Fitting a minibinder to a Streptomyces peptidoglycan-binding protein

A surface that mixes greasy and charged side chains poses a chemical problem: a binder must cover the hydrophobic parts without stranding polar groups away from water. This site on a Streptomyces peptidoglycan-binding protein combined aliphatic strand residues, a helix bearing an aspartate and a tyrosine, and a tryptophan-containing loop. All structures and binding effects here were model predictions, and experiments might show something different.

Target sequence: MRKTGKSKALLATGTMMAALLGGVITASPANAAAPVFASGPAAAAAIHPCGETTIRTRSALTLIIVPRIRGSISTCYARQGMSGDYVYALQVNILVCYAGTPAATYIKNSGGADGVYGAGTRDAFKWIQRNVWGLTGSNVDGVYGPYARDHMLFALWWHTNTVPTTTNGRCSRYDV

Starting binder sequence: MAKNVKKILKTKVEIRKLENGDYLFIITIYYEDDKGKVKQYRVFMPVPETFKSDDNLVKNAKIFARIFAKSLLQ

Computed backbone of the complex, before any changes:
Amino acid sequence: MRKTGKSKALLATGTMMAALLGGVITASPANAAAPVFASGPAAAAAIHPCGETTIRTRSALTLIIVPRIRGSISTCYARQGMSGDYVYALQVNILVCYAGTPAATYIKNSGGADGVYGAGTRDAFKWIQRNVWGLTGSNVDGVYGPYARDHMLFALWWHTNTVPTTTNGRCSRYDV
Amino acid sequence: MAKNVKKILKTKVEIRKLENGDYLFIITIYYEDDKGKVKQYRVFMPVPETFKSDDNLVKNAKIFARIFAKSLLQ
Repeated sequence: MRKTGKSKALLATGTMMAALLGGVITASPANAAAPVFASGPAAAAAIHPCGETTIRTRSALTLIIVPRIRGSISTCYARQGMSGDYVYALQVNILVCYAGTPAATYIKNSGGADGVYGAGTRDAFKWIQRNVWGLTGSNVDGVYGPYARDHMLFALWWHTNTVPTTTNGRCSRYDV
Repeated sequence: MAKNVKKILKTKVEIRKLENGDYLFIITIYYEDDKGKVKQYRVFMPVPETFKSDDNLVKNAKIFARIFAKSLLQ
């Protein structure tokens, strides 16, 4: 089942005519192309549902677990009605990295990390979207997507049993 | 981290209570590499004490062991 490389990435590029690679500047700050929360318009139509997990190295001693489509492709969404190990990993991230906030309480009140993206998980993401990421309006949709991947704190796993005792030391963002 | 993982053989979970009240999830994955050698990979994650309020810590650790094992197989 080994395909070829690179392949598909180019496919994605081919579709943006005016864009630009450049065109859409948008740029943006955080949520410029905001509608990529998966339920957005056709402009976000290339976002597929997550279905699995992958491991991403964060340092020589640490790593995180990230939802993915396949291989290392983690541009994907999860929303109410979905279930799987990737949902479980997201719920654990909230319980560990957002402990003491309403987001963690929503997860606990819905039965804890159970791998089912229900109303509690939706409400946890809405709270984070509104109160941690400053999103408003239709961008507070309770959906994990590429914006969430890029801004969320992920629980760290260590290759050594000497681990941090504080929250700041036990979580990391996807890229930084 | 563990590269060349051809097959997952067994996973083991262990939970240890830390002095500050947190728990430490300890996952050990035994695997066979692409040369047929049996190897071991261990990872550790601290979780806050409040994680336990629903009494499913062992269940959670076993789920992580499965997630980790699947992720190592790509």

The 74-residue binder laid its third strand along the target's W157–N161 loop, and its second helix across the target's I55, I65, D85 and Y88. Each round tested a mutation in the template, meaning the best design so far.

Round 1 tested F68N, in the binder's second helix, and the predicted effect was negative. The phenylalanine had nestled among the target's I55, L63, I65 and W157. Asparagine kept only W157, and the binder shifted on the target. A small polar amide was probably a poor cover for this hydrophobic patch.

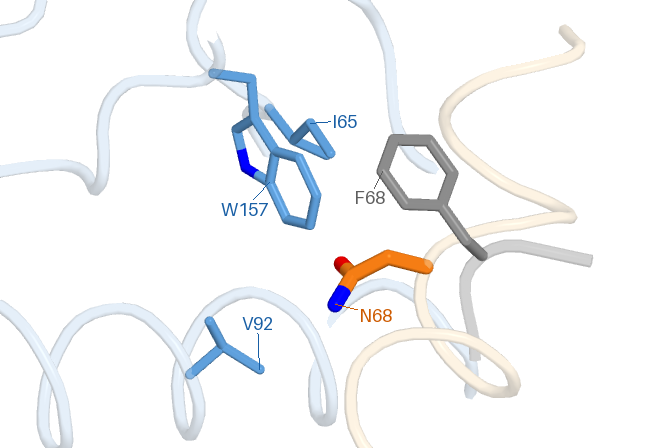
F68N near the target's I65, V92 and W157, with the old binder overlaid on the new pose, the old side chain gray, the new one orange and target residues blue. Each close-up shows one of several predicted models, with close polar atoms joined by dashes; a bond that most other predictions lack is treated as absent in the text.

In round 2, F68K made a far poorer predicted binder. Lysine only grazed the target's L63 and lost the rest of the patch. Its charged tip prefers water or an acidic partner, so it presumably could not settle among these nonpolar groups.

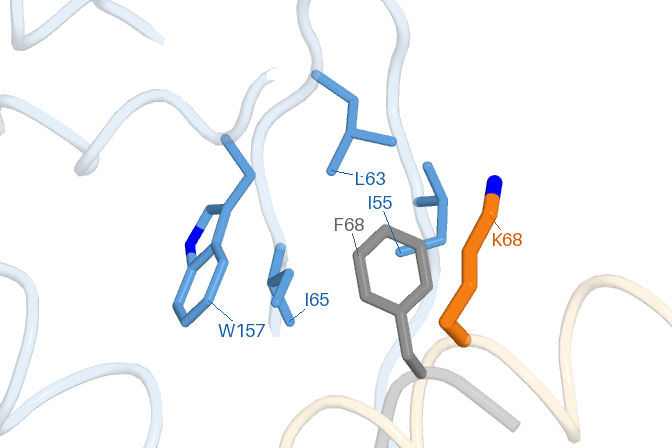
F68K with the target's I55, L63, I65 and W157.

N60W, in round 3, left predicted binding about the same. The asparagine, also in the second helix, had rested against the target's Y88 and hydrogen-bonded to it. Tryptophan instead met the target's V92, L95 and A113, so new nonpolar contact may have offset the lost hydrogen bonding. The template kept N60.

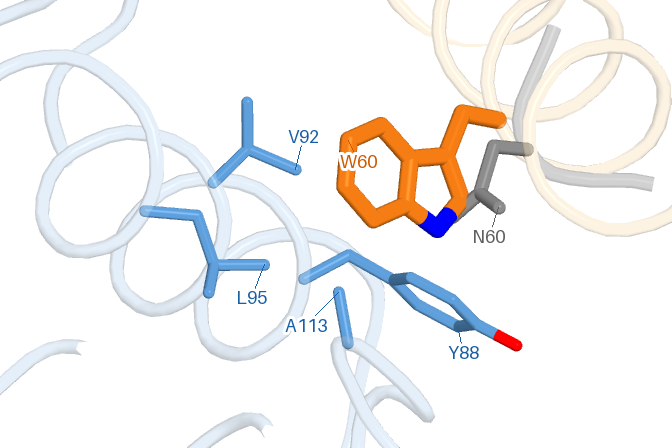
N60W with the target's Y88, V92, L95 and A113.

Round 4 tried N60Y, and the predicted effect was neutral. Tyrosine gave up the target's Y88, leaned on its A113 and hydrogen-bonded to that residue's backbone. Position 60 seemed able to exchange partners at little cost or profit.

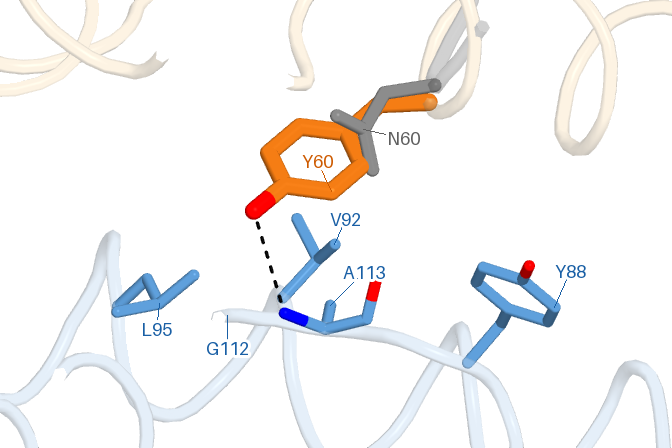
N60Y with the target's Y88, V92, L95, G112 and A113.

Predicted binding hardly changed with S71Y in round 5. Near the end of the second helix, serine had hydrogen-bonded to the target's T53 and touched its I55. Tyrosine retained only I55, suggesting that the hydrogen bond was dispensable or that the larger ring compensated for it.

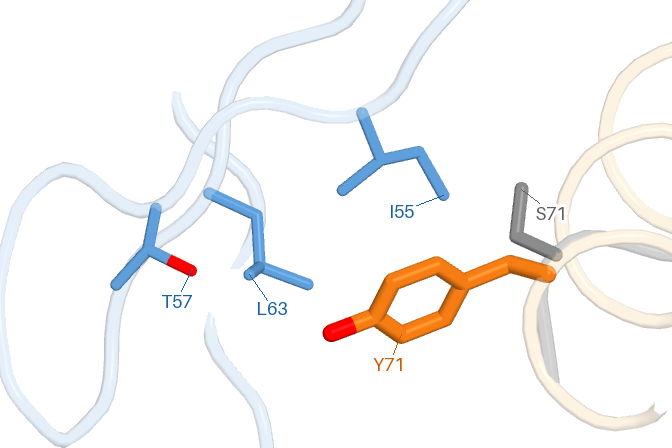
S71Y near the target's I55, T57 and L63, with the old binder overlaid on the new pose.

In round 6, I63R was predicted to improve binding. The isoleucine, in the second helix, had contacted only the target's Y88. Arginine preserved that contact while adding a salt bridge to the target's D85 and a hydrogen bond to its D114 backbone. A long chain with a charged tip can lie along a ring and reach polar groups beyond it. That may have helped, though it did not show that either new bond was necessary. I63R entered the template.

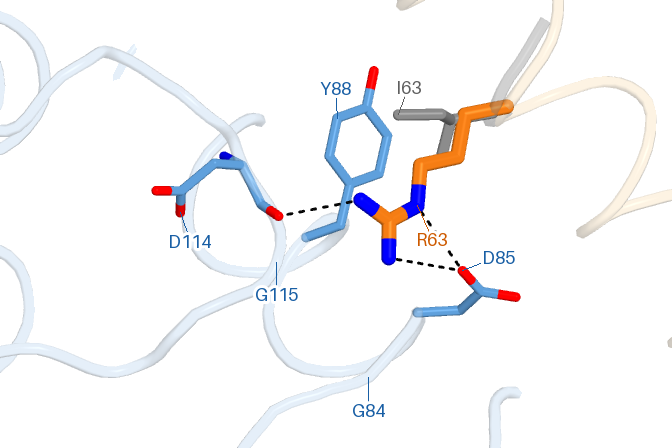
I63R with the target's D85, Y88 and D114.

Round 7 introduced F44Y in the binder's third strand, with no appreciable predicted effect. Both residues made a backbone-to-backbone hydrogen bond with the target's W158 and lay along W158, H159, T160 and N161. The added hydroxyl found no new hydrogen-bonding partner on the target, and F44 stayed.

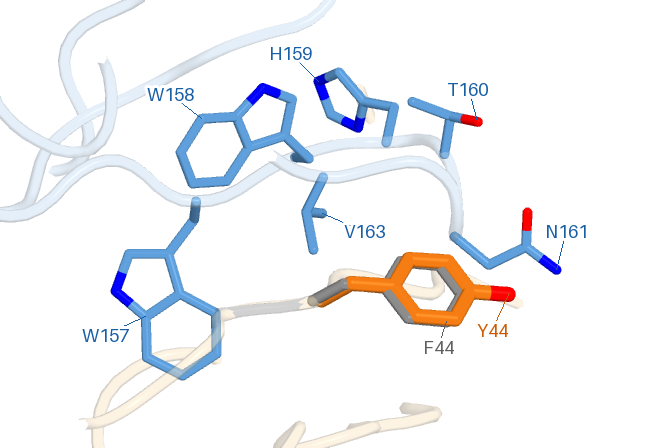
F44Y with the target's W157 to N161 and V163.

R63T, in round 8, gave about as good a predicted binder as the template. Threonine touched the target's Y88 but lost the bonds to its D85 and D114. Contacts elsewhere also rearranged, with the binder's M1 gaining a backbone hydrogen bond to the target's H159. The tie cautioned against crediting arginine's earlier gain to its salt bridge alone.

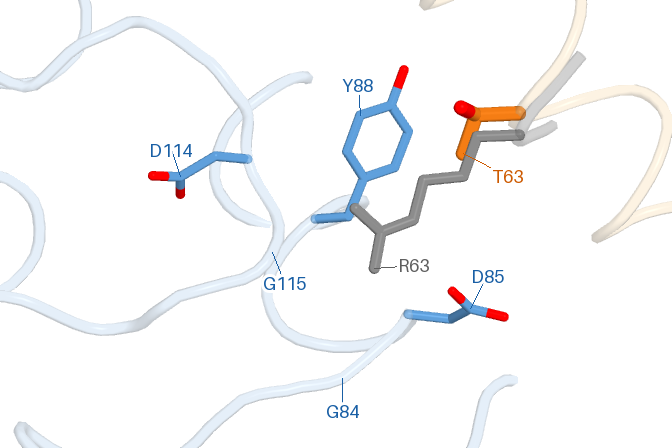
R63T with the target's D85, Y88 and D114.

For R63H in round 9, the predicted effect was neutral too. Histidine likewise retained only the target's Y88. Isoleucine had made that same contact, so the contacts did not explain why histidine and threonine kept pace with arginine. Perhaps this partly acidic neighborhood simply suited a polar residue. R63 remained in the template.

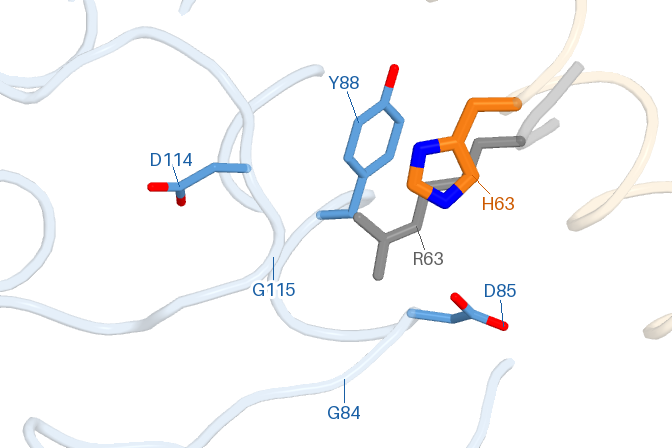
R63H with the target's D85, Y88 and D114.

Round 10 brought F64M, in the second helix, and the predicted effect was positive. Phenylalanine had sat among the target's I65, Y88, V92 and W157, and methionine kept all but I65. Elsewhere, the binder's M1, F44 and S71 gained contact with the target's L63, V163 and T54, respectively, while its F25 left W157 and its F44 left H159. The local contacts alone did not explain the gain, but a flexible hydrophobic chain may have let the helix seat more comfortably than a rigid ring did. F64M joined I63R in the template.

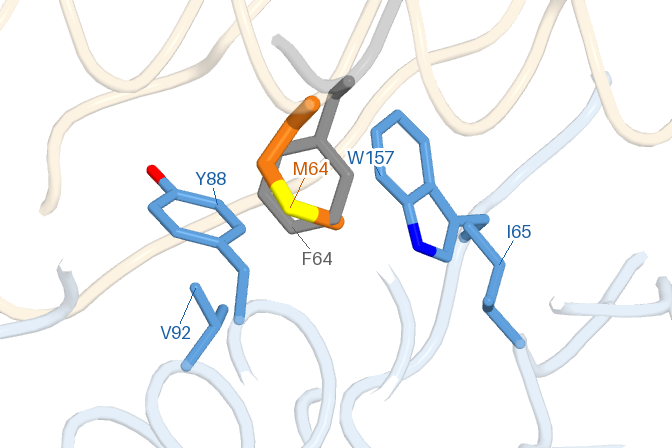
F64M with the target's I65, Y88, V92 and W157.

In round 11, P46V was predicted neither to improve nor to impair binding. This third-strand proline had touched the target's W158, whereas valine touched its T167. One small nonpolar contact apparently stood in for another, and the proline was retained.

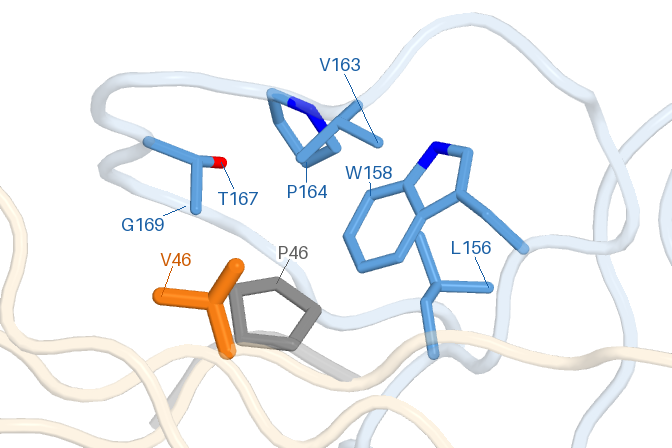
P46V with the target's W158, V163 and T167.

F68L followed in round 12 and left predicted binding essentially level. Leucine kept the target's I55 but not its L63, I65 or W157, and the binder's P46 lost touch with the target's W158. Set beside asparagine and lysine, which were tested on an earlier template, this suggested that hydrophobic character mattered more here than an aromatic ring or the breadth of contact. The template kept F68.

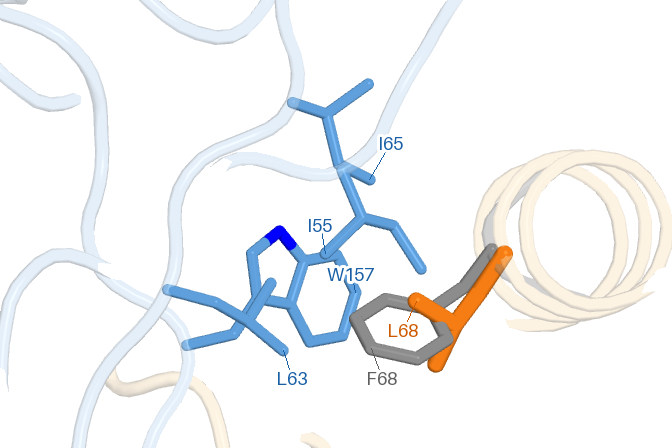
F68L with the target's I55, L63, I65 and W157.

Round 13 tested R42H, which made little difference to predicted binding. Arginine at this third-strand position had only brushed the target's H159, and histidine just skimmed W158 and H159. Neither side chain appeared engaged enough to matter.

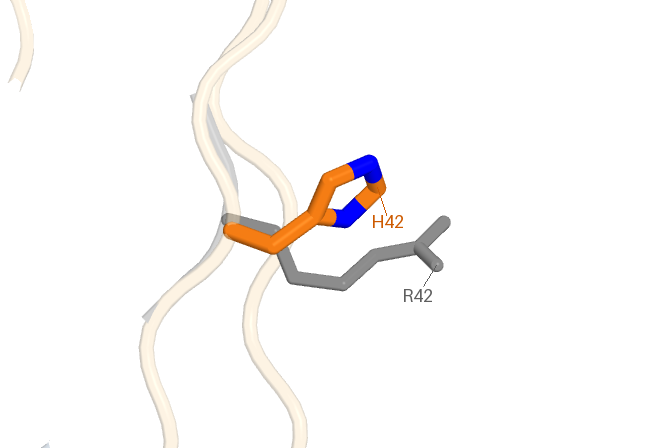
R42H, with no target residue close enough to be drawn.

Round 14 returned to F44Y, now alongside M64, and the predicted effect was again neutral. Tyrosine kept the backbone hydrogen bond to the target's W158 and the contacts with W158, T160 and N161, while trading V163 for H159. Either ring seemed to serve, as might be expected where the hydrogen bond came from the main chain.

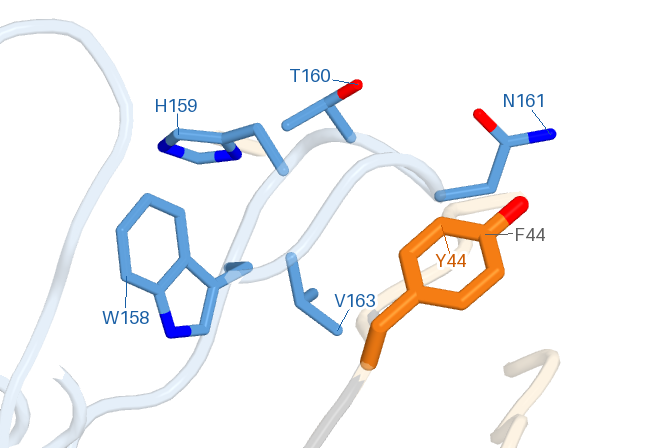
F44Y with the target's W158 to N161 and V163.

With L72W in round 15, the design was neither a better nor a poorer predicted binder. At the end of the second helix, both leucine and tryptophan contacted just the target's I55. The extra bulk reached no new partner, which probably explained the lack of benefit.

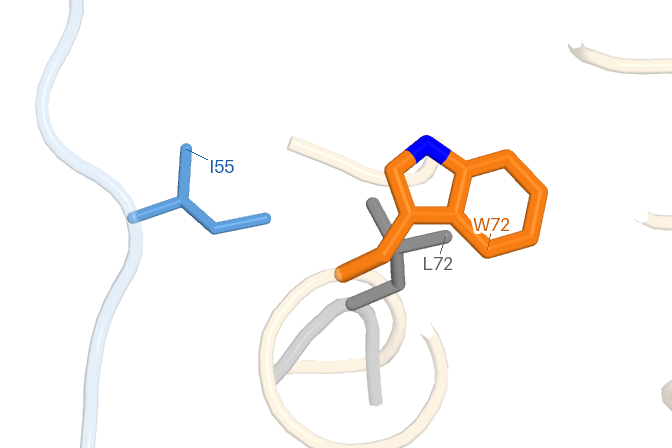
L72W with the target's I55.

In round 16, R63K had no clear predicted effect. Lysine preserved the salt bridge to the target's D85 and the contact with its Y88, losing the hydrogen bond to its D114 backbone. That bond therefore looked optional, as it had with threonine and histidine, and arginine stayed.

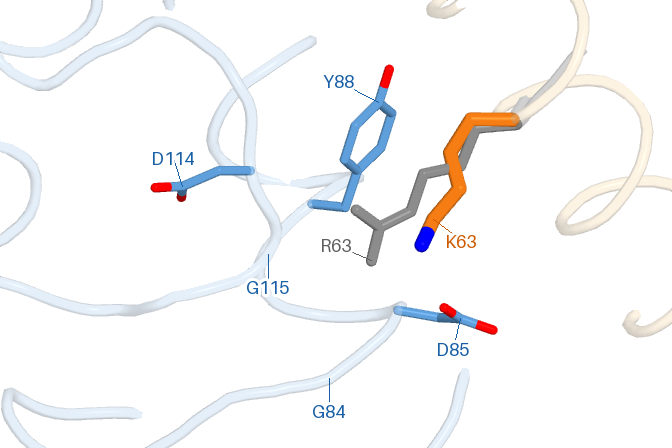
R63K with the target's D85, Y88 and D114.

The best design overall carried I63R and F64M. It was a better predicted binder than the starting design, and its interface was modelled with confidence.

Final binder sequence: MAKNVKKILKTKVEIRKLENGDYLFIITIYYEDDKGKVKQYRVFMPVPETFKSDDNLVKNAKRMARIFAKSLLQ

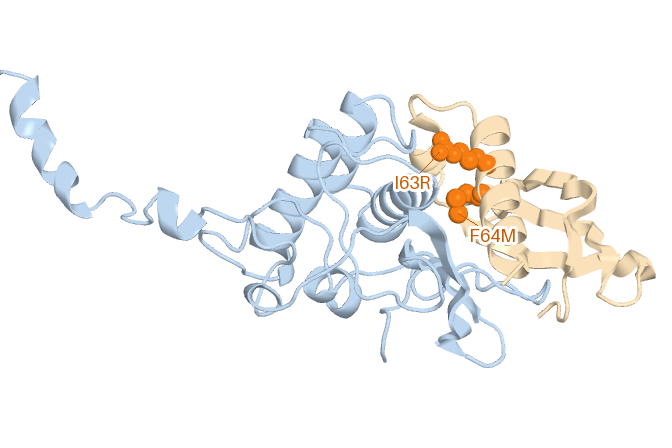
The whole final complex, with the target pale blue, the binder pale orange and the side chains that differ from the start as orange spheres.

The predictions favored a binder whose second helix presented hydrophobic side chains to the target's nonpolar surface. Binder position 68, facing the target's I55, L63, I65 and W157, accepted phenylalanine or leucine, while asparagine and especially lysine were choices to avoid. At binder position 64, among the target's Y88, V92 and W157, flexible methionine was preferred to phenylalanine. Binder position 63, beside the target's Y88 and D85, favored arginine over isoleucine, but lysine, histidine and threonine did about as well as arginine, so polarity may have mattered more than a salt bridge.

The models also retained the backbone pairing of binder position 44 with the target's W158, using either phenylalanine or tyrosine. The binder's F51 against the target's V92, L95 and V96, and its D22 salt bridge to the target's R170, persisted but were never tested by mutation. Larger aromatic residues at binder positions 60, 71 and 72 earned nothing, nor did the changes at 42 and 46. Overall, the predictions favored a well-fitted hydrophobic center with a polar side chain at its acidic border.